# Nanobody substitutions against plasmid stabilization protein

Target, plasmid stabilization protein: MNTKTYRLTLTAEMHLKKAVRDTKERWGIAQARQYSAALLAGFQHIAENHEGFNSPHRDDLATGTGFLIHLVEHRYIAFQPYDKDTIIIIGIFHESMDMPNRLKELQHMTMHEIATIQRES

Starting nanobody (VHH), numbered sequentially: QVKLEESGGGSVQTGGSLRLTCAASGRTISNFDMGWFRQAPGKEREFVSGITGRDGSTGYADSVKGRFTISRDNAKNTVDLQMNSLKPEDTAIYYCAATFLGGPIDSADDYLYWGQGTQVTVSS

The two are predicted to dock like this:
């Protein structure tokens, strides 16, 4: 039924691992399990619904990058549509981070990582 | 929401074989590290076998090396444990587990998601 899905860039995978590992270290494995499940469900929710989002998009944080932003579990999820059924998660950032600078750095890396995903498809 | 479901358990005589399957739903597990753990009555849960997500490297507890083989099928979203030359000491509840945290594949503390377990009983 549901054809909508997401993929993570290698950089986004590293961000996910760090976010969940940090939660484990601070709050324990039970909390990390819950948090990771919520993040993955959030990515799927974005994949299914992003075309209807009006809020809480933070275009002011992503201006000039072409990325879309959605907040999940205190993390800004930067993503980009890839095709009619797939989004690419390009970064996962704590909501307190300096988002404009992080997104500019990510823009450079993302072009190469997306090309890799396209080659694999 | 990653859900893991084990199947293939049952009773078998010493020297027999069983194949356990762990089916994942709700999420593709192709880049997850997967592990099999077991717990016998009155004992602590112990590592049996694991397979990494990115390069498919495998590990085995010393007590099962040469008898058990772990494999994964990303198209089916499953991980299997082929258990040969079974011994009564292999009797336990077998659990499938998954993680994307990295770290040693034999460290239960790093596994985020766990199945409910399947019973394996090996009779004399």
């Amino acid at each position: 039924m549901n054809t909508k899905t997401y993929r993570l860039t290698l950089t986004a995978e590293m961000h996910l691992k760090k976010a969940v590992r940090d939660t484990k270290e601070r709050w324990g494995i039970a909390q990390a399990r819950q948090y990771s499940a919520a993040l993955l469900a959030g990515f799927q929710h974005i994949a299914e619904n992003h075309e209807g989002f009006n809020s809480p998009h933070r275009d002011d944080l992503a201006t000039g990058t072409g990325f879309l932003i959605h907040l999940v579990e205190h993390r800004y999820i930067a993503f980009q549509p890839y095709d009619k059924d797939t989004i690419i998660i390009i970064g996962i950032f704590h909501e307190s981070m300096d988002m404009p600078n992080r997104l500019k750095e990510l823009q450079h890396m993302t072009m190469h990582e997306i090309a890799t995903i396209q080659r694999e498809s | 929401q990653v859900k893991l479901e084990e199947s293939g358990g049952g009773s078998v005589q010493t020297g027999g074989s069983l194949r356990l399957t762990c089916a994942a739903s709700g999420r593709t597990i192709s880049n997850f590290d997967m592990g099999w753990f077991r717990q016998a009555p009155g004992k602590e849960r112990e590592f049996v076998s694991g397979i990494t997500g990115r390069d498919g490297s495998t590990g085995y507890a010393d007590s099962v090396k040469g008898r058990f083989t772990i494999s994964r099928d990303n198209a089916k979203n499953t991980v299997d444990l082929q258990m040969n030359s079974l011994k009564p000491e292999d009797t336990a509840i077998y659990y499938c587990a998954a993680t994307f945290l990295g770290g040693p594949i034999d460290s239960a503390d790093d596994y985020l998601y766990w199945g409910q377990g399947t019973q394996v009983t090996v009779s004399s």

All structures and binding effects described here were computed, not measured.

## CDR3 and the target helices

The first variant, F100W, replaced a CDR3 phenylalanine that packed against target L16, K17, V20 and S36. With the starting design as the template, it lowered predicted affinity. No reliable pose emerged, but the larger indole may have fitted poorly between these helical residues.

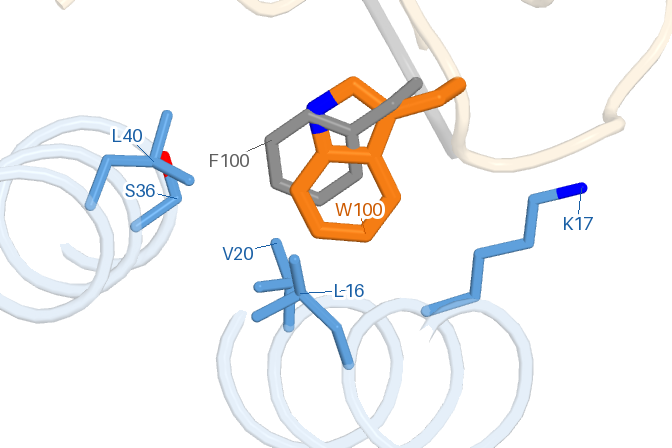
F100W near target L16, K17, V20, S36 and L40, with the old side chain gray, the new one orange and target residues blue. Throughout, dashed lines are the polar contacts of just the one model drawn; some don't hold up in repeat predictions, and the text doesn't count them.

L112G removed a side chain that rested on target V20, A32 and R33, at a position whose backbone hydrogen-bonded to R33. The prediction placed it below the template. Its placement was uncertain, and the loss of leucine's nonpolar surface was a plausible cause.

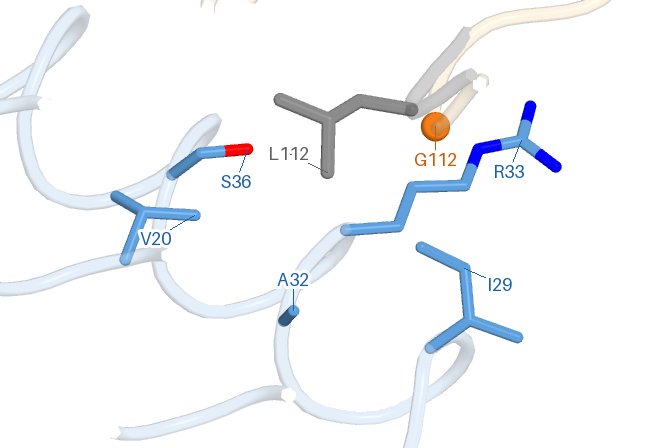
L112G, with the variant laid onto the earlier design's pose, near target V20, I29, A32, R33 and S36.

Y111F took the hydroxyl from a tyrosine that only grazed target I29. Against the template, this variant lost on predicted affinity. It gave no dependable pose, and so marginal a contact did not explain the loss.

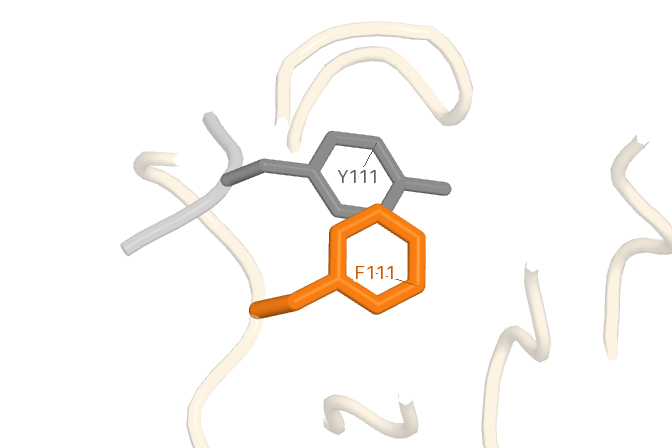
Y111F, with no target residue close enough to be drawn.

## CDR1 and CDR3 around target residues 13–33

T28W altered a CDR1 threonine with no stable target contact. It outperformed the template in the prediction and became the new template. W28 packed against target E13 and L16, probably burying surface that threonine could not reach. Binder R27 also moved its hydrogen bond from target Y6 to T5 and lost contact with L40.

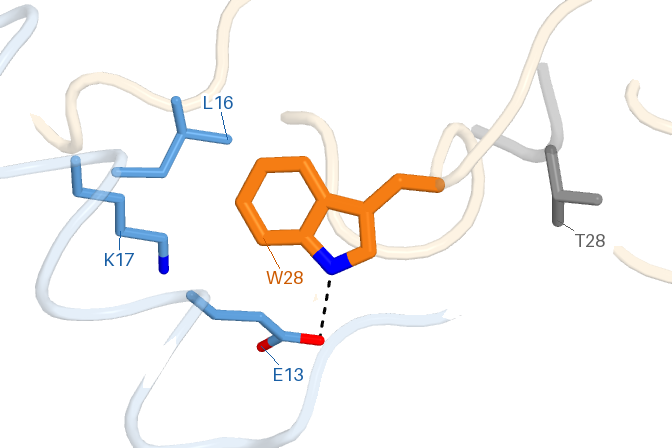
T28W, with the old binder laid onto the new pose, near target E13, L16 and K17.

L101V shortened a CDR3 leucine that packed against target V20 and R21 and made a backbone hydrogen bond to R21. The variant showed poorer predicted binding. Valine kept the hydrogen bond and the V20 contact but no longer packed on R21, suggesting that leucine's reach mattered. A like-charge approach between binder R54 and target K17 disappeared without offsetting the loss.

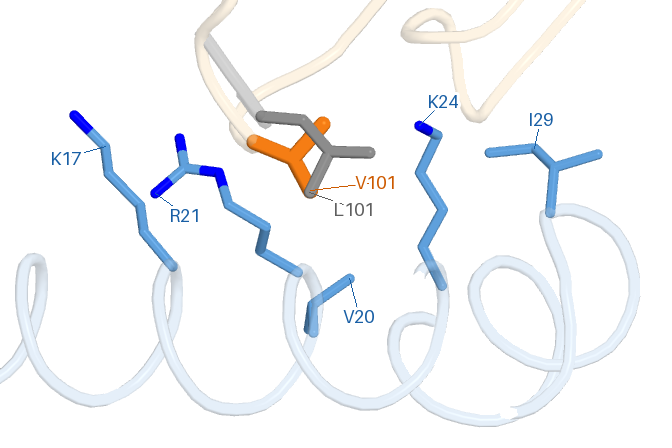
L101V near target K17, V20, R21, K24 and I29.

Y111D introduced a carboxylate at a position whose backbone now hydrogen-bonded to target R33. Relative to the template, it sharply lowered predicted affinity, and no trustworthy pose was found. Since phenylalanine had also fared worse, the whole tyrosine side chain may have helped to shape CDR3.

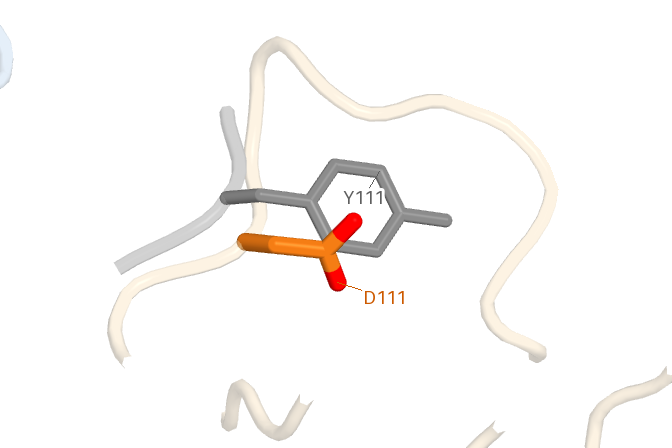
Y111D, with no target residue close enough to be drawn.

L101W enlarged the leucine lying against target V20 and R21. The computation put it below the template. Tryptophan kept both contacts and the backbone bond and also reached target K24 and I29, while binder R27 stopped packing on target Y6. Wider contact was therefore not enough, perhaps because the bulky ring shifted the binder.

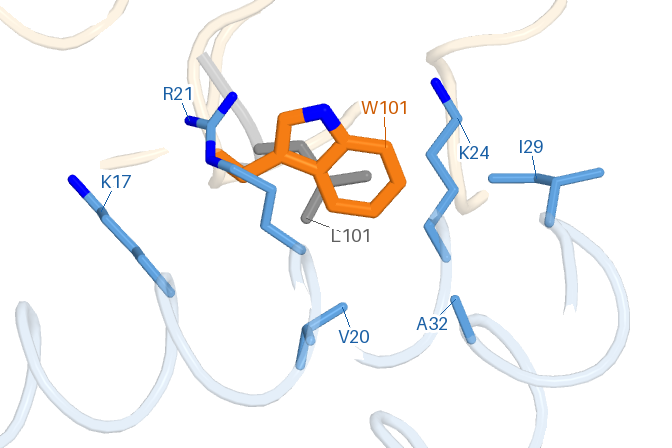
L101W near target K17, V20, R21, K24, I29 and A32.

W28Q exchanged the indole on target E13 and L16 for a flexible amide. This variant lost to the template on predicted affinity. Q28 made no lasting contact, and binder R27 lost its hydrogen bond to target T5. Binder Y113 gained packing on target L40 and the R54–K17 like-charge approach vanished, but neither apparently replaced the aromatic surface.

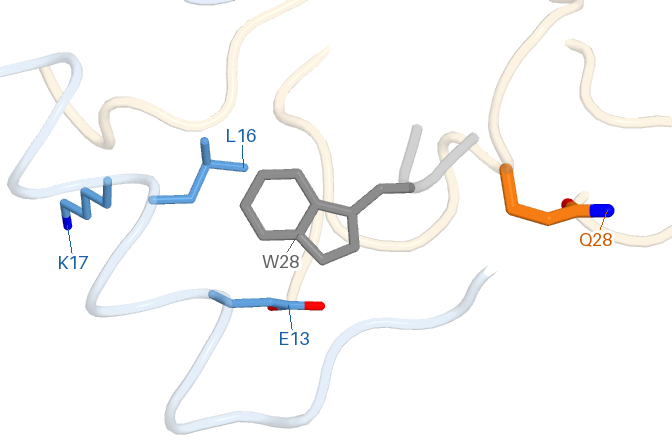
W28Q near target E13, L16 and K17.

L101G deleted the side chain that met target V20 and R21. It underperformed the template in the prediction. G101 held no persistent contact, and binder W28 came away from target E13 and L16, although binder L112 gained target I29 and R54 again left K17. With smaller and larger residues all faring worse, leucine seemed best sized for this site.

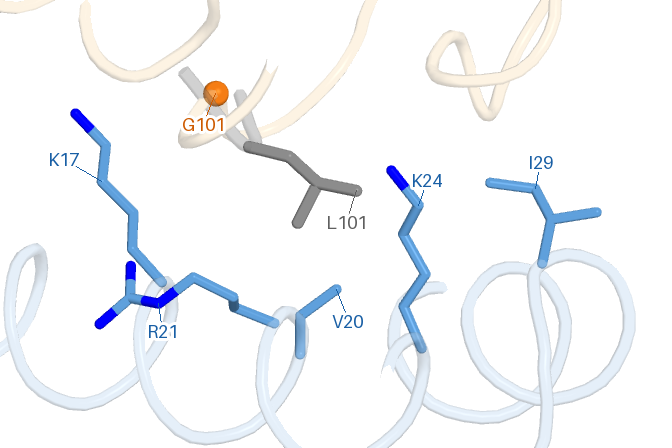
L101G near target K17, V20, R21, K24 and I29.

## The end of CDR3 and the target's N-terminal strand

Y113F removed a CDR3 hydroxyl from a tyrosine that hydrogen-bonded to target S36. The variant showed better predicted binding and was carried forward. F113 packed against target A37 and L40, a nonpolar patch that probably suited a plain phenyl ring. The backbones of binder A108 and D109 gained hydrogen bonds to target R33 and K24, respectively, and binder I29 met target L16. W28 lost its packing on E13 and L16, and the R54–K17 approach disappeared, so the gain may have reflected a broader resettling.

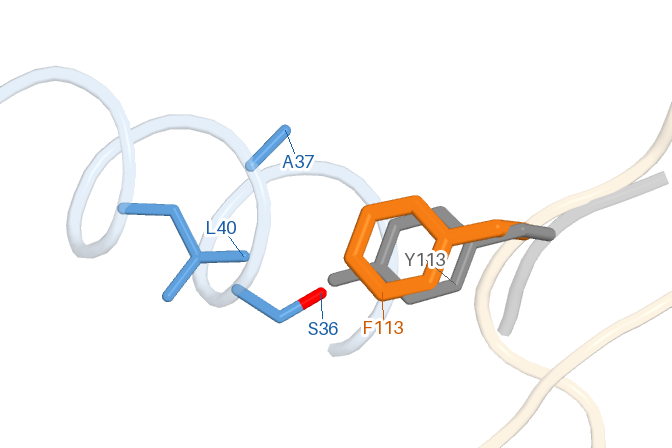
Y113F near target S36, A37 and L40.

R27S/S30N changed two CDR1 residues. R27 had hydrogen-bonded to target T5 and the K4 backbone, made a backbone bond to Y6, and packed on T5, Y6 and Q44; the S30 backbone had bonded to target E13. The pair raised predicted affinity over the template and replaced it. S27 hydrogen-bonded to T5 and Q44 and packed on Y6, whereas N30 had no consistent contact. Binder W28 now packed on target Y6, L8 and E13, and binder I29 left target L16. The smaller serine may have let the indole settle against the strand, but neither substitution was tested alone.

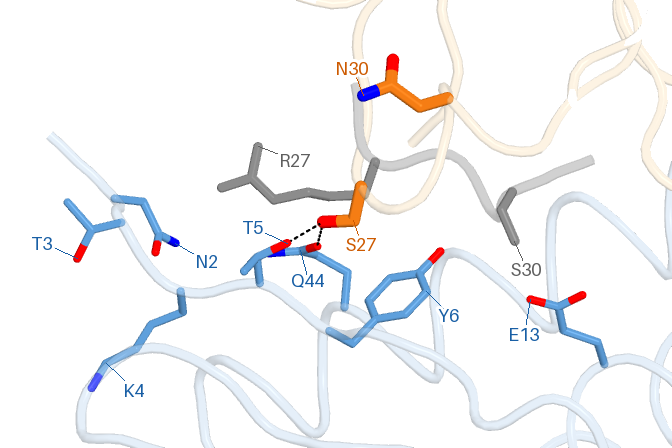
R27S/S30N near target N2, T3, K4, T5, Y6, E13 and Q44.

W28I/F113Y changed both loops. W28 had packed on target Y6, L8, E13 and L16 and hydrogen-bonded to E13, while F113 had lain against target S36, A37 and L40. The prediction placed this variant far below the template. I28 only brushed Y6 and L40, Y113 returned to its S36 hydrogen bond, and binder S27 lost its bonds to T5 and Q44. Renewed contacts from binder L101 and L112 to target R21 and R33, respectively, did not compensate. Both substitutions gave up packing that earlier variants had favored, though their shares of the loss could not be separated.

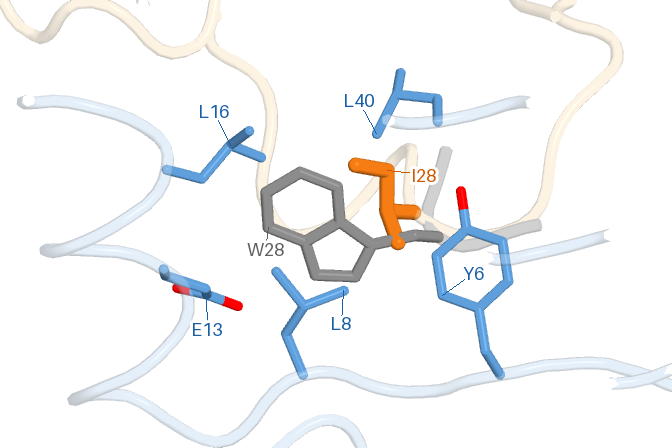
W28I near target Y6, L8, E13, L16 and L40.

## CDR3 positions 103–112

Y111D/L112D placed two carboxylates where the Y111 backbone had bonded to target R33 and L112 had packed on V20 and R33. It lost heavily to the template on predicted affinity and could not be placed reliably. Nearby positive charge on the target apparently did not make acidic residues suitable. Y111D had already been very damaging alone, so the effect of L112D remained unresolved.

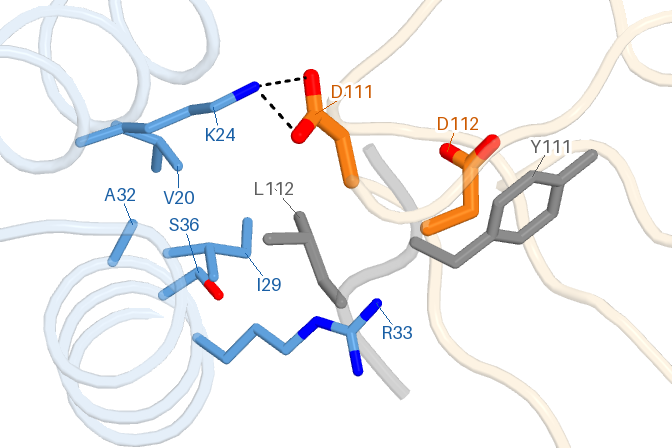
Y111D/L112D near target V20, K24, I29, A32, R33 and S36.

L112W substituted an indole for the leucine on target V20 and R33. It greatly underperformed the template in the prediction, with no well-defined pose. Taken with the glycine result, this suggested a site that needed filling but had little room to spare.

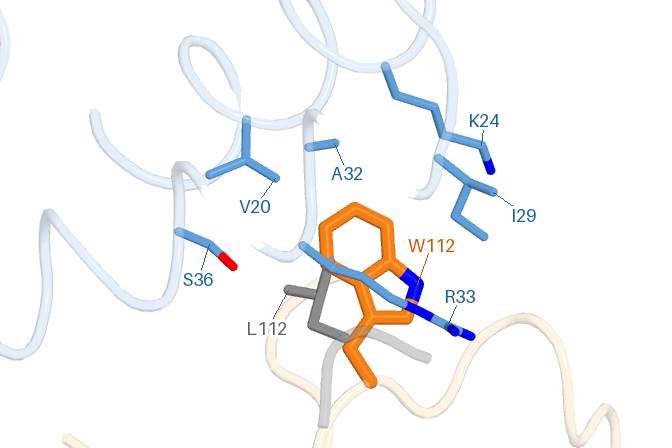
L112W near target V20, K24, I29, A32, R33 and S36.

G103A added a methyl group to a CDR3 glycine that had no regular target contact. The variant showed poorer predicted binding. A103 likewise stayed clear of the target. Binder V2, N31 and L101 gained packing on target L40, E13 and R21, respectively, but S27 and W28 lost target Y6, and S27 lost its bond to Q44. The effect was presumably indirect, perhaps through a loop conformation that preferred glycine.

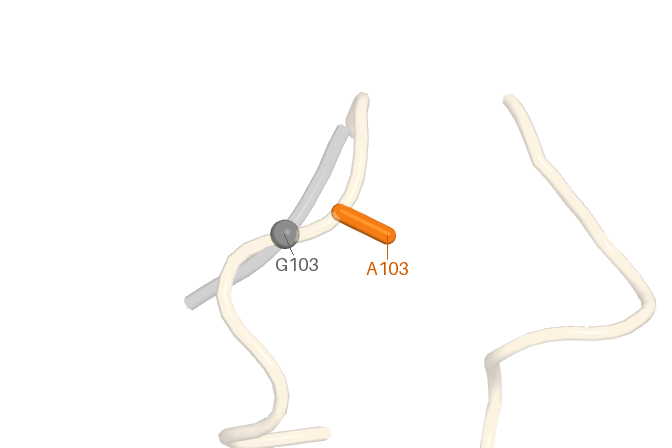
G103A, with no target residue close enough to be drawn.

## The interface as a whole

The best design carried R27S/T28W/S30N/Y113F. It was predicted to bind far better than the starting nanobody, with moderate confidence in the modelled interface.

Final sequence: QVKLEESGGGSVQTGGSLRLTCAASGSWINNFDMGWFRQAPGKEREFVSGITGRDGSTGYADSVKGRFTISRDNAKNTVDLQMNSLKPEDTAIYYCAATFLGGPIDSADDYLFWGQGTQVTVSS

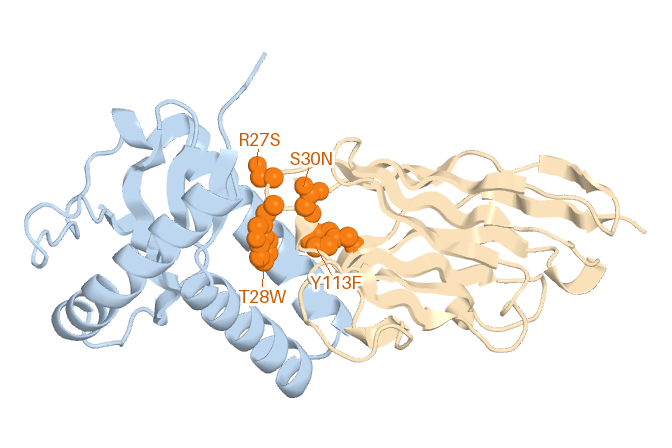
The final complex, with the target pale blue, the binder pale orange and side chains that differ from the start as orange spheres.

In CDR1, the predictions favored tryptophan at 28, spanning target Y6, L8, E13 and L16. They also favored serine at 27, bonding to target T5 and Q44, although only in combination with N30.

In CDR3, they favored closely fitted nonpolar side chains: F100 on target L16, V20 and S36, L101 on V20, L112 on V20 and R33, and F113 on S36, A37 and L40. Polar contacts completed the modelled interface. The backbones of binder L101 and D109 bonded to target R21 and K24, respectively, and those of A108 and Y111 to R33. Binder D110, never varied, formed a salt bridge with K24.

The predictions disfavored tryptophan at binder positions 100, 101 and 112, smaller residues at 28, 101 and 112, and a hydroxyl on the ring at 113. They also favored keeping Y111, especially over aspartate, and G103, even though neither relied on side-chain contact with the target.